# Antibody substitutions at a helix and strand site of a bacterial nucleotidyltransferase

This site on a bacterial nucleotidyltransferase poses a mixed chemical problem. A helix displays valines among charged glutamates, and a neighbouring strand offers backbone hydrogen-bonding groups alongside an arginine and a tyrosine. A binder has to cover the nonpolar surface while replacing the water it strips from the polar groups.

Target sequence: MIHAGNNMTELTESKLVEITERLVHALHPKQVVLFGSHAWGQPHKDSDADLLVIVEKEGEPGYRLAQQAYRALYGVRYPCDVIVHTAEEVERAKQVKTSLLRRIVEQGRVLYG

Starting antibody Fv: VH: QVQLVQSGAEVKKPGSSVKVSCKASGGSISTFGISWVRQAPGQGLEWMGWIELRNGKINYAQKFQGRVIITADESSNTAYMELNSLKSEDTAVYYCAKLVLLNLSPNPNSPIYFMNIWGQGTMVTVSS VL: DIVLTQTPLSLPVSLGDQASISCRSSQSLVDSGGNTHLHWYLQKPGQSPKLLIFKVSNRASGVPDRFSGSGSGTDFTLKISRVEAEDLGVYFCSQSLRGDYITFGAGTKLELK

Antibody residues are labelled VH or VL and numbered sequentially along each chain, and residues without a chain label belong to the target. Every structure and every effect on binding described here is a computational prediction, with no measurement behind it.

At the start, VH L102 and VH L104 in CDR-H3 rest against target V17, while VH N103 pairs its backbone with that of L111. VH K98 forms a salt bridge with E21, and VL K55 forms one with E13. VL F54 covers the beginning of the helix, VH T31 meets its far end, and VH R54 engages Y112. Each design is made from, and compared with, the template, meaning the best design so far.

## VH R54->K + VH N116->D + VL N58->R

With these three substitutions, computed binding goes down. In the template, VH R54 in CDR-H2 lies against Y112 and hydrogen bonds to it, VH N116 in CDR-H3 grazes E21, and VL N58 in CDR-L2 touches E13.

The variant cannot be placed reliably on the target, so its contacts are unknown. An aspartate near E21 could be repelled, but no single substitution can be blamed. The starting design remains the template.

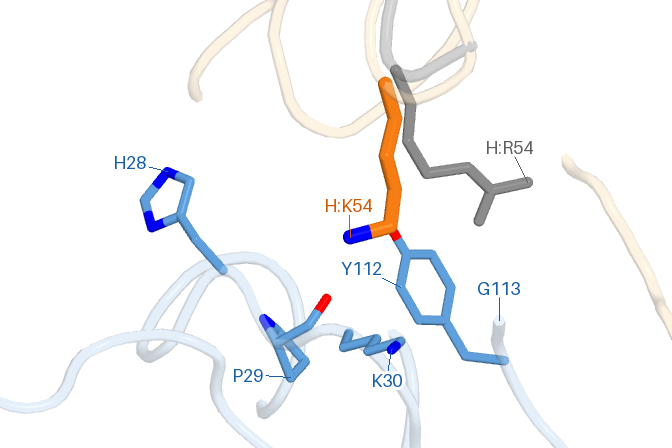
VH R54->K, with the variant laid onto the earlier pose, showing the old side chain in gray, the new one in orange and target H28, P29, K30, Y112 and G113 in blue. Only one of the repeated predictions is pictured each time, with dashes for its possible hydrogen bonds; the discussion ignores those that don't recur across predictions.

## VH E52->Y

Tyrosine at VH position 52 makes the design more likely to bind, by the model. The original CDR-H2 glutamate has no consistent partner on the target, whereas the tyrosine hydrogen bonds to Y112. Its longer, more rigid side chain probably delivers a polar group across a gap that glutamate leaves open. VH Y52 is carried forward.

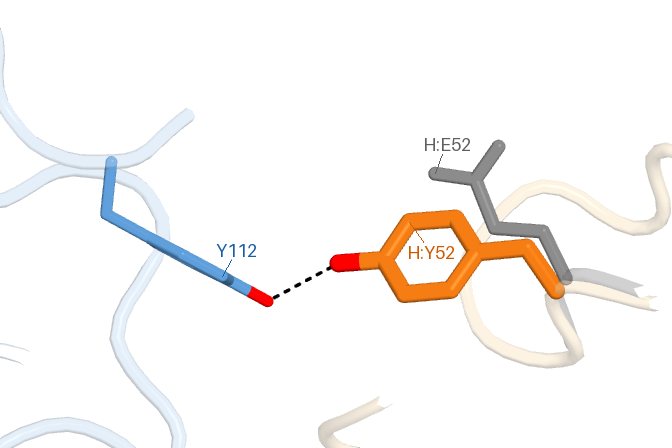
VH E52->Y beside target Y112.

## VL F54->Y

Computed binding drops sharply when VL F54 becomes tyrosine. This framework phenylalanine lies across E13, S14 and V17, and the variant has no dependable binding geometry. The only chemical addition is a hydroxyl, which suggests that the ring occupies a snug spot where a polar group is costly to bury. The template keeps phenylalanine.

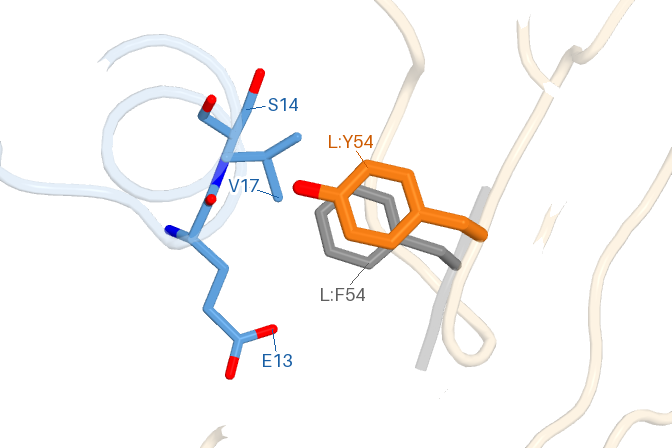
VL F54->Y with target E13, S14 and V17.

## VH L104->S

The predicted effect of serine at VH position 104 is negative. In the template, this CDR-H3 leucine makes a backbone hydrogen bond to R109. Serine could in principle do the same, yet the variant's placement is uncertain. Leucine, which touches V17 in the starting design, may supply nonpolar bulk that helps seat the loop, and it stays in the template.

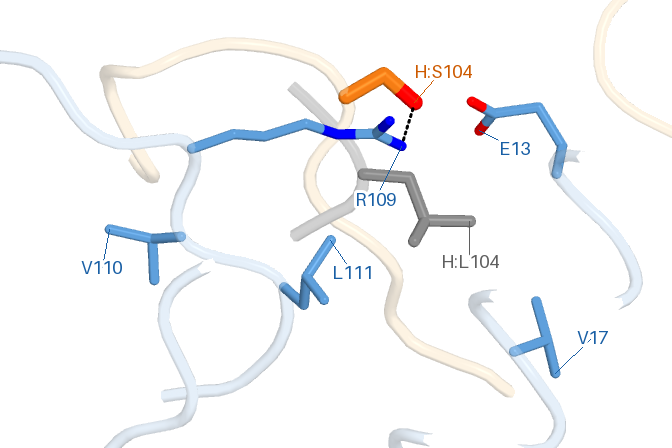
VH L104->S among target E13, V17, R109, V110 and L111.

## VH L101->I

Computed binding goes up with isoleucine in place of VH L101. Either residue only brushes Y112, so the direct contact does not explain the gain. Elsewhere in CDR-H3, VH V100 now meets E21 and VH S105 pairs its backbone with that of V110, while VH T31 in CDR-H1 loses touch with H28.

Isoleucine branches closer to the backbone and may favor a loop shape that fits the target strand better. VH I101 joins the template.

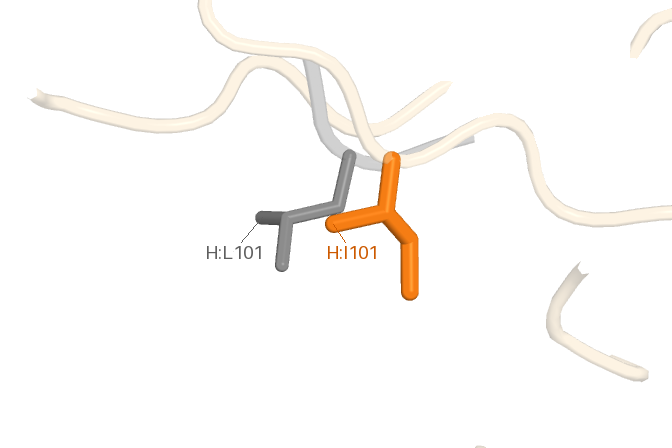
VH L101->I, with no target residue near enough to be drawn.

## VL F54->N

With asparagine at VL position 54, the design is far less likely to bind, by the model. The ring that covers E13, S14 and V17 is gone, and no convincing complex emerges. Asparagine is smaller than phenylalanine and tyrosine is larger, but both are more polar, which points to a need for nonpolar cover here. The substitution is dropped.

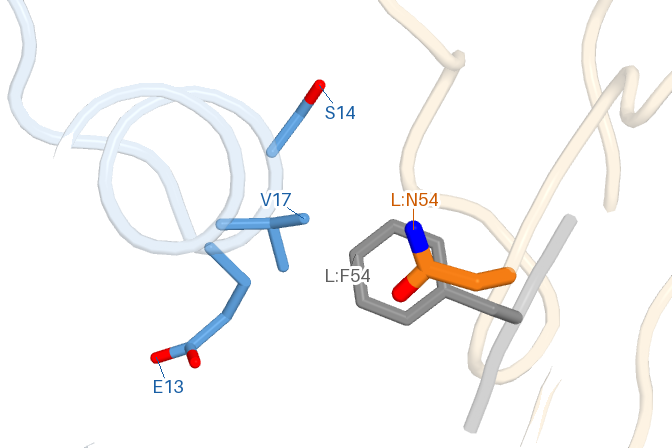
VL F54->N next to target E13, S14 and V17.

## VH T31->I

Changing VH T31 to isoleucine leaves computed binding about level. In CDR-H1, threonine touches V24 and H25 at the end of the helix. Isoleucine touches H28 in the following loop instead, and the hydrogen bond from VH Y52 to Y112 disappears. This looks like an exchange of contacts with little net value, and the template retains threonine.

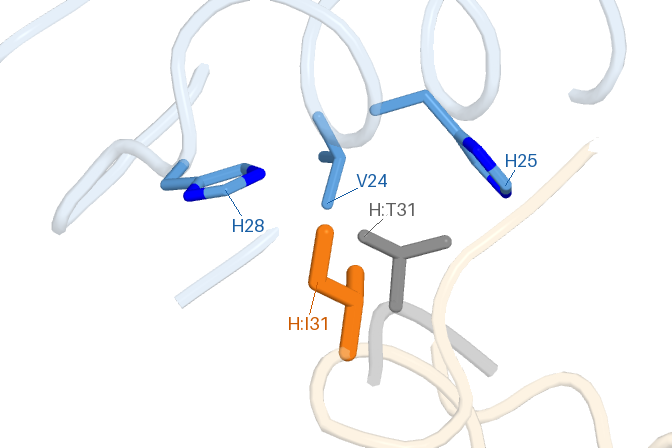
VH T31->I with target V24, H25 and H28.

## VH T31->I + VH N55->S + VH L102->F

Together, these substitutions have a negative predicted effect. VH I31 meets V24 and H28 where threonine meets V24 and H25, and VH position 55 in CDR-H2 makes no lasting contact as either residue. VH L102 sits against V17, T20 and Y112, whereas phenylalanine keeps the first two and trades Y112 for L16 and L111.

VH R54 also leaves H28 for the backbone of K30, VL R59 gains a backbone hydrogen bond to S14, and VH V100 loses E21. The larger ring may be displacing its neighbours, although its effect is not isolated. None of the three is kept.

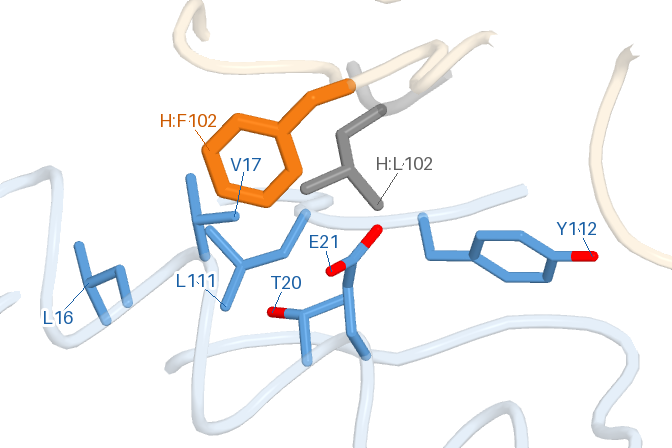
VH L102->F among target L16, V17, T20, E21, L111 and Y112.

## VL F54->Y in the VH I101 background

Tyrosine at VL position 54, now on a template containing VH I101, again sends computed binding far down. Phenylalanine still covers E13, S14 and V17 in the template, and the variant again lacks a trustworthy placement. The apparent intolerance of the hydroxyl persists despite the change in CDR-H3, so VL F54 stays.

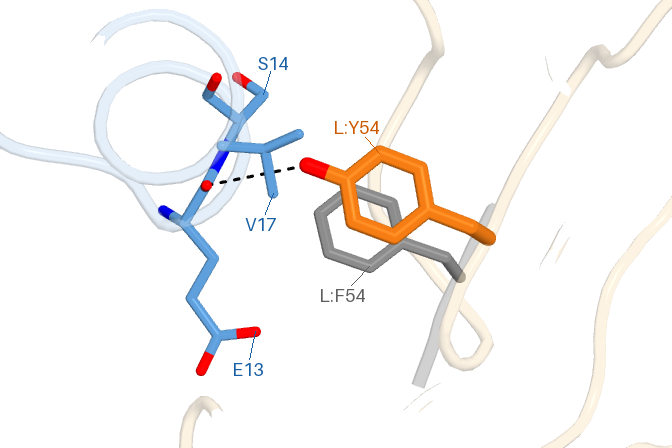
VL F54->Y alongside target E13, S14 and V17.

## VH I101->W + VH L104->V + VL K55->R

This combination is much less likely to bind, by the model. In the template, VH I101 skims Y112, and VH L104 touches L111 while making its backbone hydrogen bond to R109. VL K55 in CDR-L2 pairs with E13 but also lies near the positive R109.

The predicted complex is too uncertain to show new contacts. Tryptophan could crowd the loop, valine could lack leucine's reach, or arginine could sit poorly beside R109. These possibilities cannot be separated, and the template is unchanged.

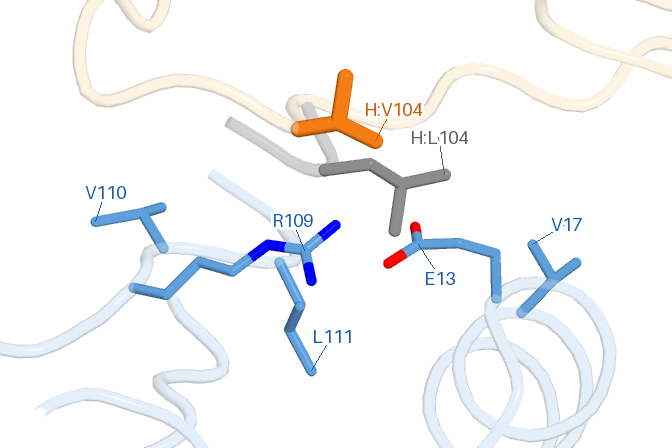
VH L104->V with target E13, V17, R109, V110 and L111.

## VH S105->T

The predicted effect of threonine at VH position 105 is roughly neutral. Serine's backbone hydrogen bond with V110 gives way to glancing contact with R109 and V110. That bond therefore seems dispensable, or its loss is offset in a way the contacts do not show. Serine remains in the template.

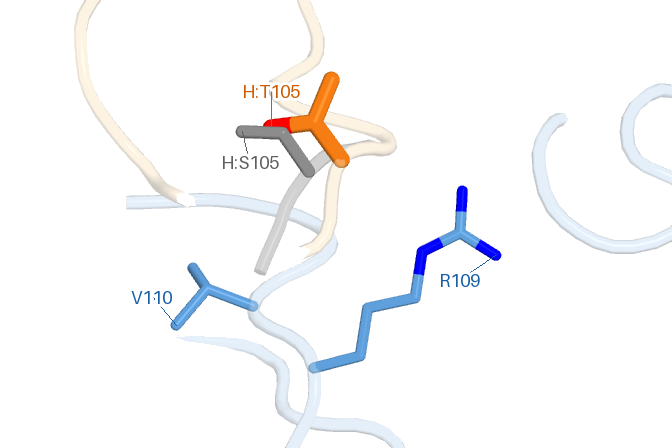
VH S105->T beside target R109 and V110.

## VH L102->F + VH S105->T + VH F114->Y

Computed binding falls steeply with these three CDR-H3 substitutions. In the template, VH L102 and VH F114 both lean on V17, and VH S105 bonds to the backbone of V110. The variant yields no reliable arrangement to compare.

Because VH S105->T is about neutral alone, suspicion falls on the added bulk and polarity around V17, though neither of the other substitutions is tested singly. All three are discarded.

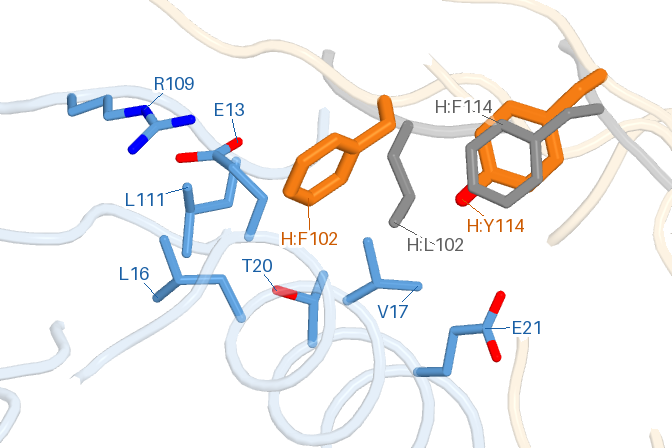
VH L102->F + VH F114->Y with target E13, L16, V17, T20, E21, R109 and L111.

## VH P106->R

Replacing VH P106 with arginine has a positive predicted effect. The CDR-H3 proline makes only faint contact with G108, R109 and V110, whereas arginine hydrogen bonds to the backbones of A39 and Q107. A long side chain tipped with donors suits exposed carbonyls, and removing proline may also relax the loop. VH R106 enters the template.

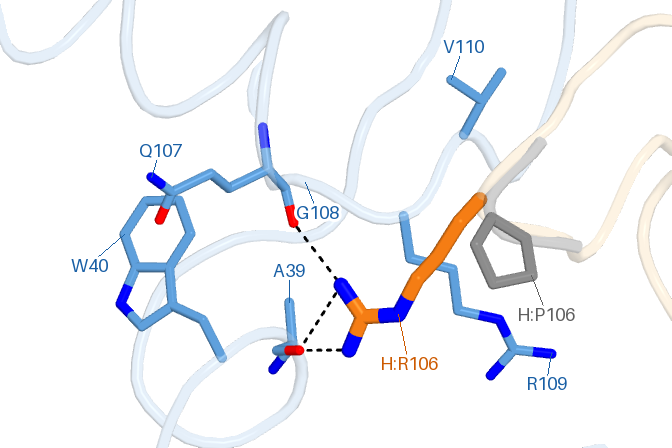
VH P106->R with target A39, W40, Q107, G108, R109 and V110.

## VH R54->K + VH R106->K + VH P111->K

The design with these three lysines is more likely to bind, by the model. VH R54 touches H28 and hydrogen bonds to Y112 and the P29 backbone, whereas VH K54 bonds to the backbones of P29 and K30 and lies against Y112. VH K106 gives up arginine's bonds to A39 and Q107 and rests on R109. In the same loop, VH K111 just reaches G113, where proline has no regular contact.

The antibody also shifts on the target. VH T31 gains a backbone hydrogen bond to Y112, and VH L104 and VL K55 settle against E13. Meanwhile VH Y52 loses its bond to Y112, VH L102 leaves T20, and VH N103 leaves V110. The gain may reflect this overall reseating, and all three lysines are carried forward.

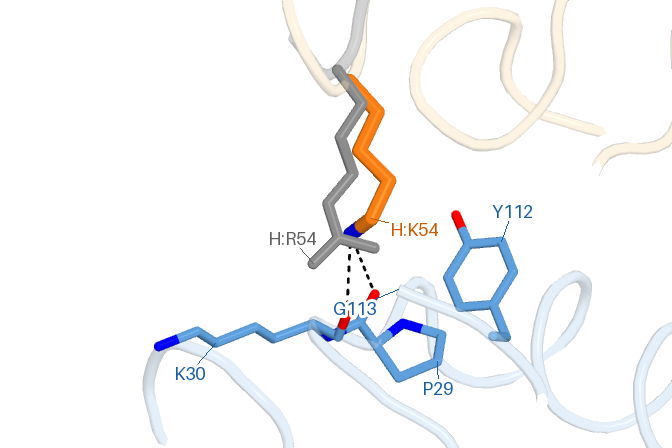
VH R54->K, with the old binder laid onto the new pose, near target P29, K30, Y112 and G113.

## VH K54->R

Restoring arginine at VH position 54 brings computed binding down. Arginine keeps the bond to the P29 backbone and the contact with Y112, but hydrogen bonds to Y112 in place of K30. The lost contacts of VH Y52, VH L102 and VH N103 return, while VH T31 loses V24 and Y112, and VH L104 loses E13.

This reversal isolates a preference for lysine in the current template, perhaps because its compact charged tip fits the loop carbonyls. The same lysine appears in the unfavorable first design, so its benefit may depend on context or be outweighed by other substitutions. VH K54 stays.

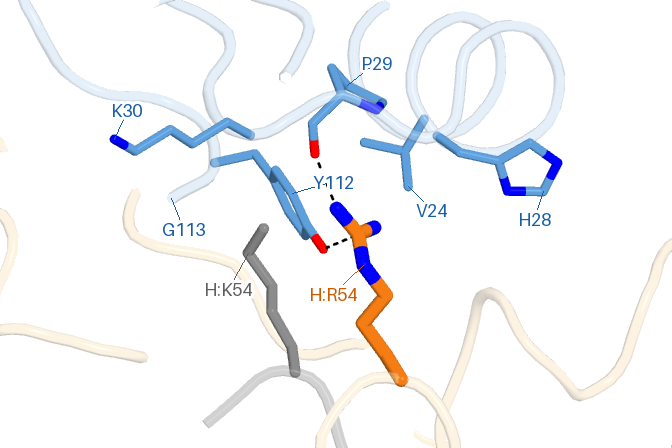
VH K54->R with target V24, H28, P29, K30, Y112 and G113.

## VH N103->M + VH S105->Q + VL N58->R

The predicted effect of this set is strongly negative. In the template, VH N103 pairs with the backbone of L111, VH S105 lightly touches R109, and VL N58 hydrogen bonds to E13. How the variant would sit is unresolved.

Longer side chains may disturb the close approach to the strand. VL N58->R occurs in two unfavorable designs despite the nearby negative E13, but never alone, so its share is unknown. The template stands.

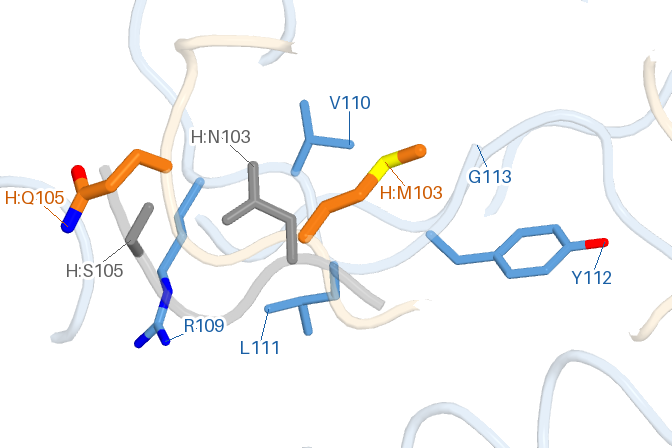
VH N103->M + VH S105->Q with target R109, V110, L111, Y112 and G113.

## VH E52->Y + VH R54->K + VH L101->I + VH P106->K + VH P111->K

The best design overall carries these five substitutions. Its computed binding is far above that of the start, and its predicted interface is moderately confident.

Final sequence: VH: QVQLVQSGAEVKKPGSSVKVSCKASGGSISTFGISWVRQAPGQGLEWMGWIYLKNGKINYAQKFQGRVIITADESSNTAYMELNSLKSEDTAVYYCAKLVILNLSKNPNSKIYFMNIWGQGTMVTVSS VL: DIVLTQTPLSLPVSLGDQASISCRSSQSLVDSGGNTHLHWYLQKPGQSPKLLIFKVSNRASGVPDRFSGSGSGTDFTLKISRVEAEDLGVYFCSQSLRGDYITFGAGTKLELK

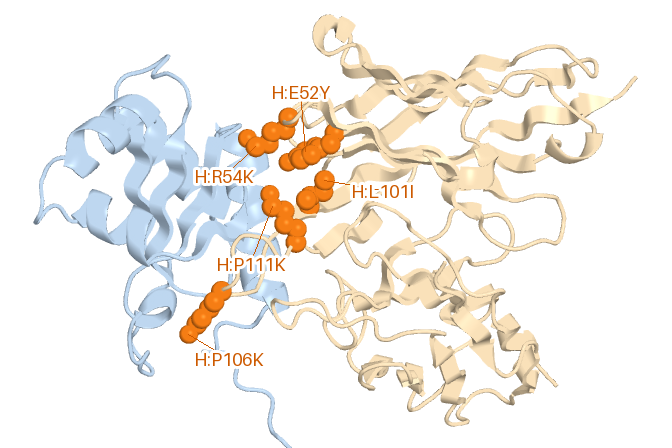
The whole final complex, with the target in pale blue, the binder in pale orange and the side chains that differ from the start as orange spheres.

The predictions favor nonpolar cover over target V17, supplied by VL F54, VH L102 and VH L104. Polar partners flank that patch: VL K55 and VL N58 for E13, and VH K98 and VH N116 for E21. Along the strand, they favor backbone hydrogen bonds from VH N103 and VH L104, with isoleucine at VH position 101 probably shaping the loop.

Near Y112 and the P29 loop, the preferred residues are lysine at VH position 54 and tyrosine at VH position 52, although the tyrosine's hydrogen bond is absent from the final complex. At VH position 106, arginine is favored over proline, while the lysines there and at VH position 111 are supported only as part of a group. VH positions 31 and 105 tolerate isoleucine and threonine, respectively, without gain.

The predictions argue most clearly against tyrosine or asparagine at VL F54, followed by serine at VH L104. On the weaker evidence of combined substitutions, they also disfavor extra bulk or polarity where CDR-H3 meets V17, and longer side chains where it pairs with the strand.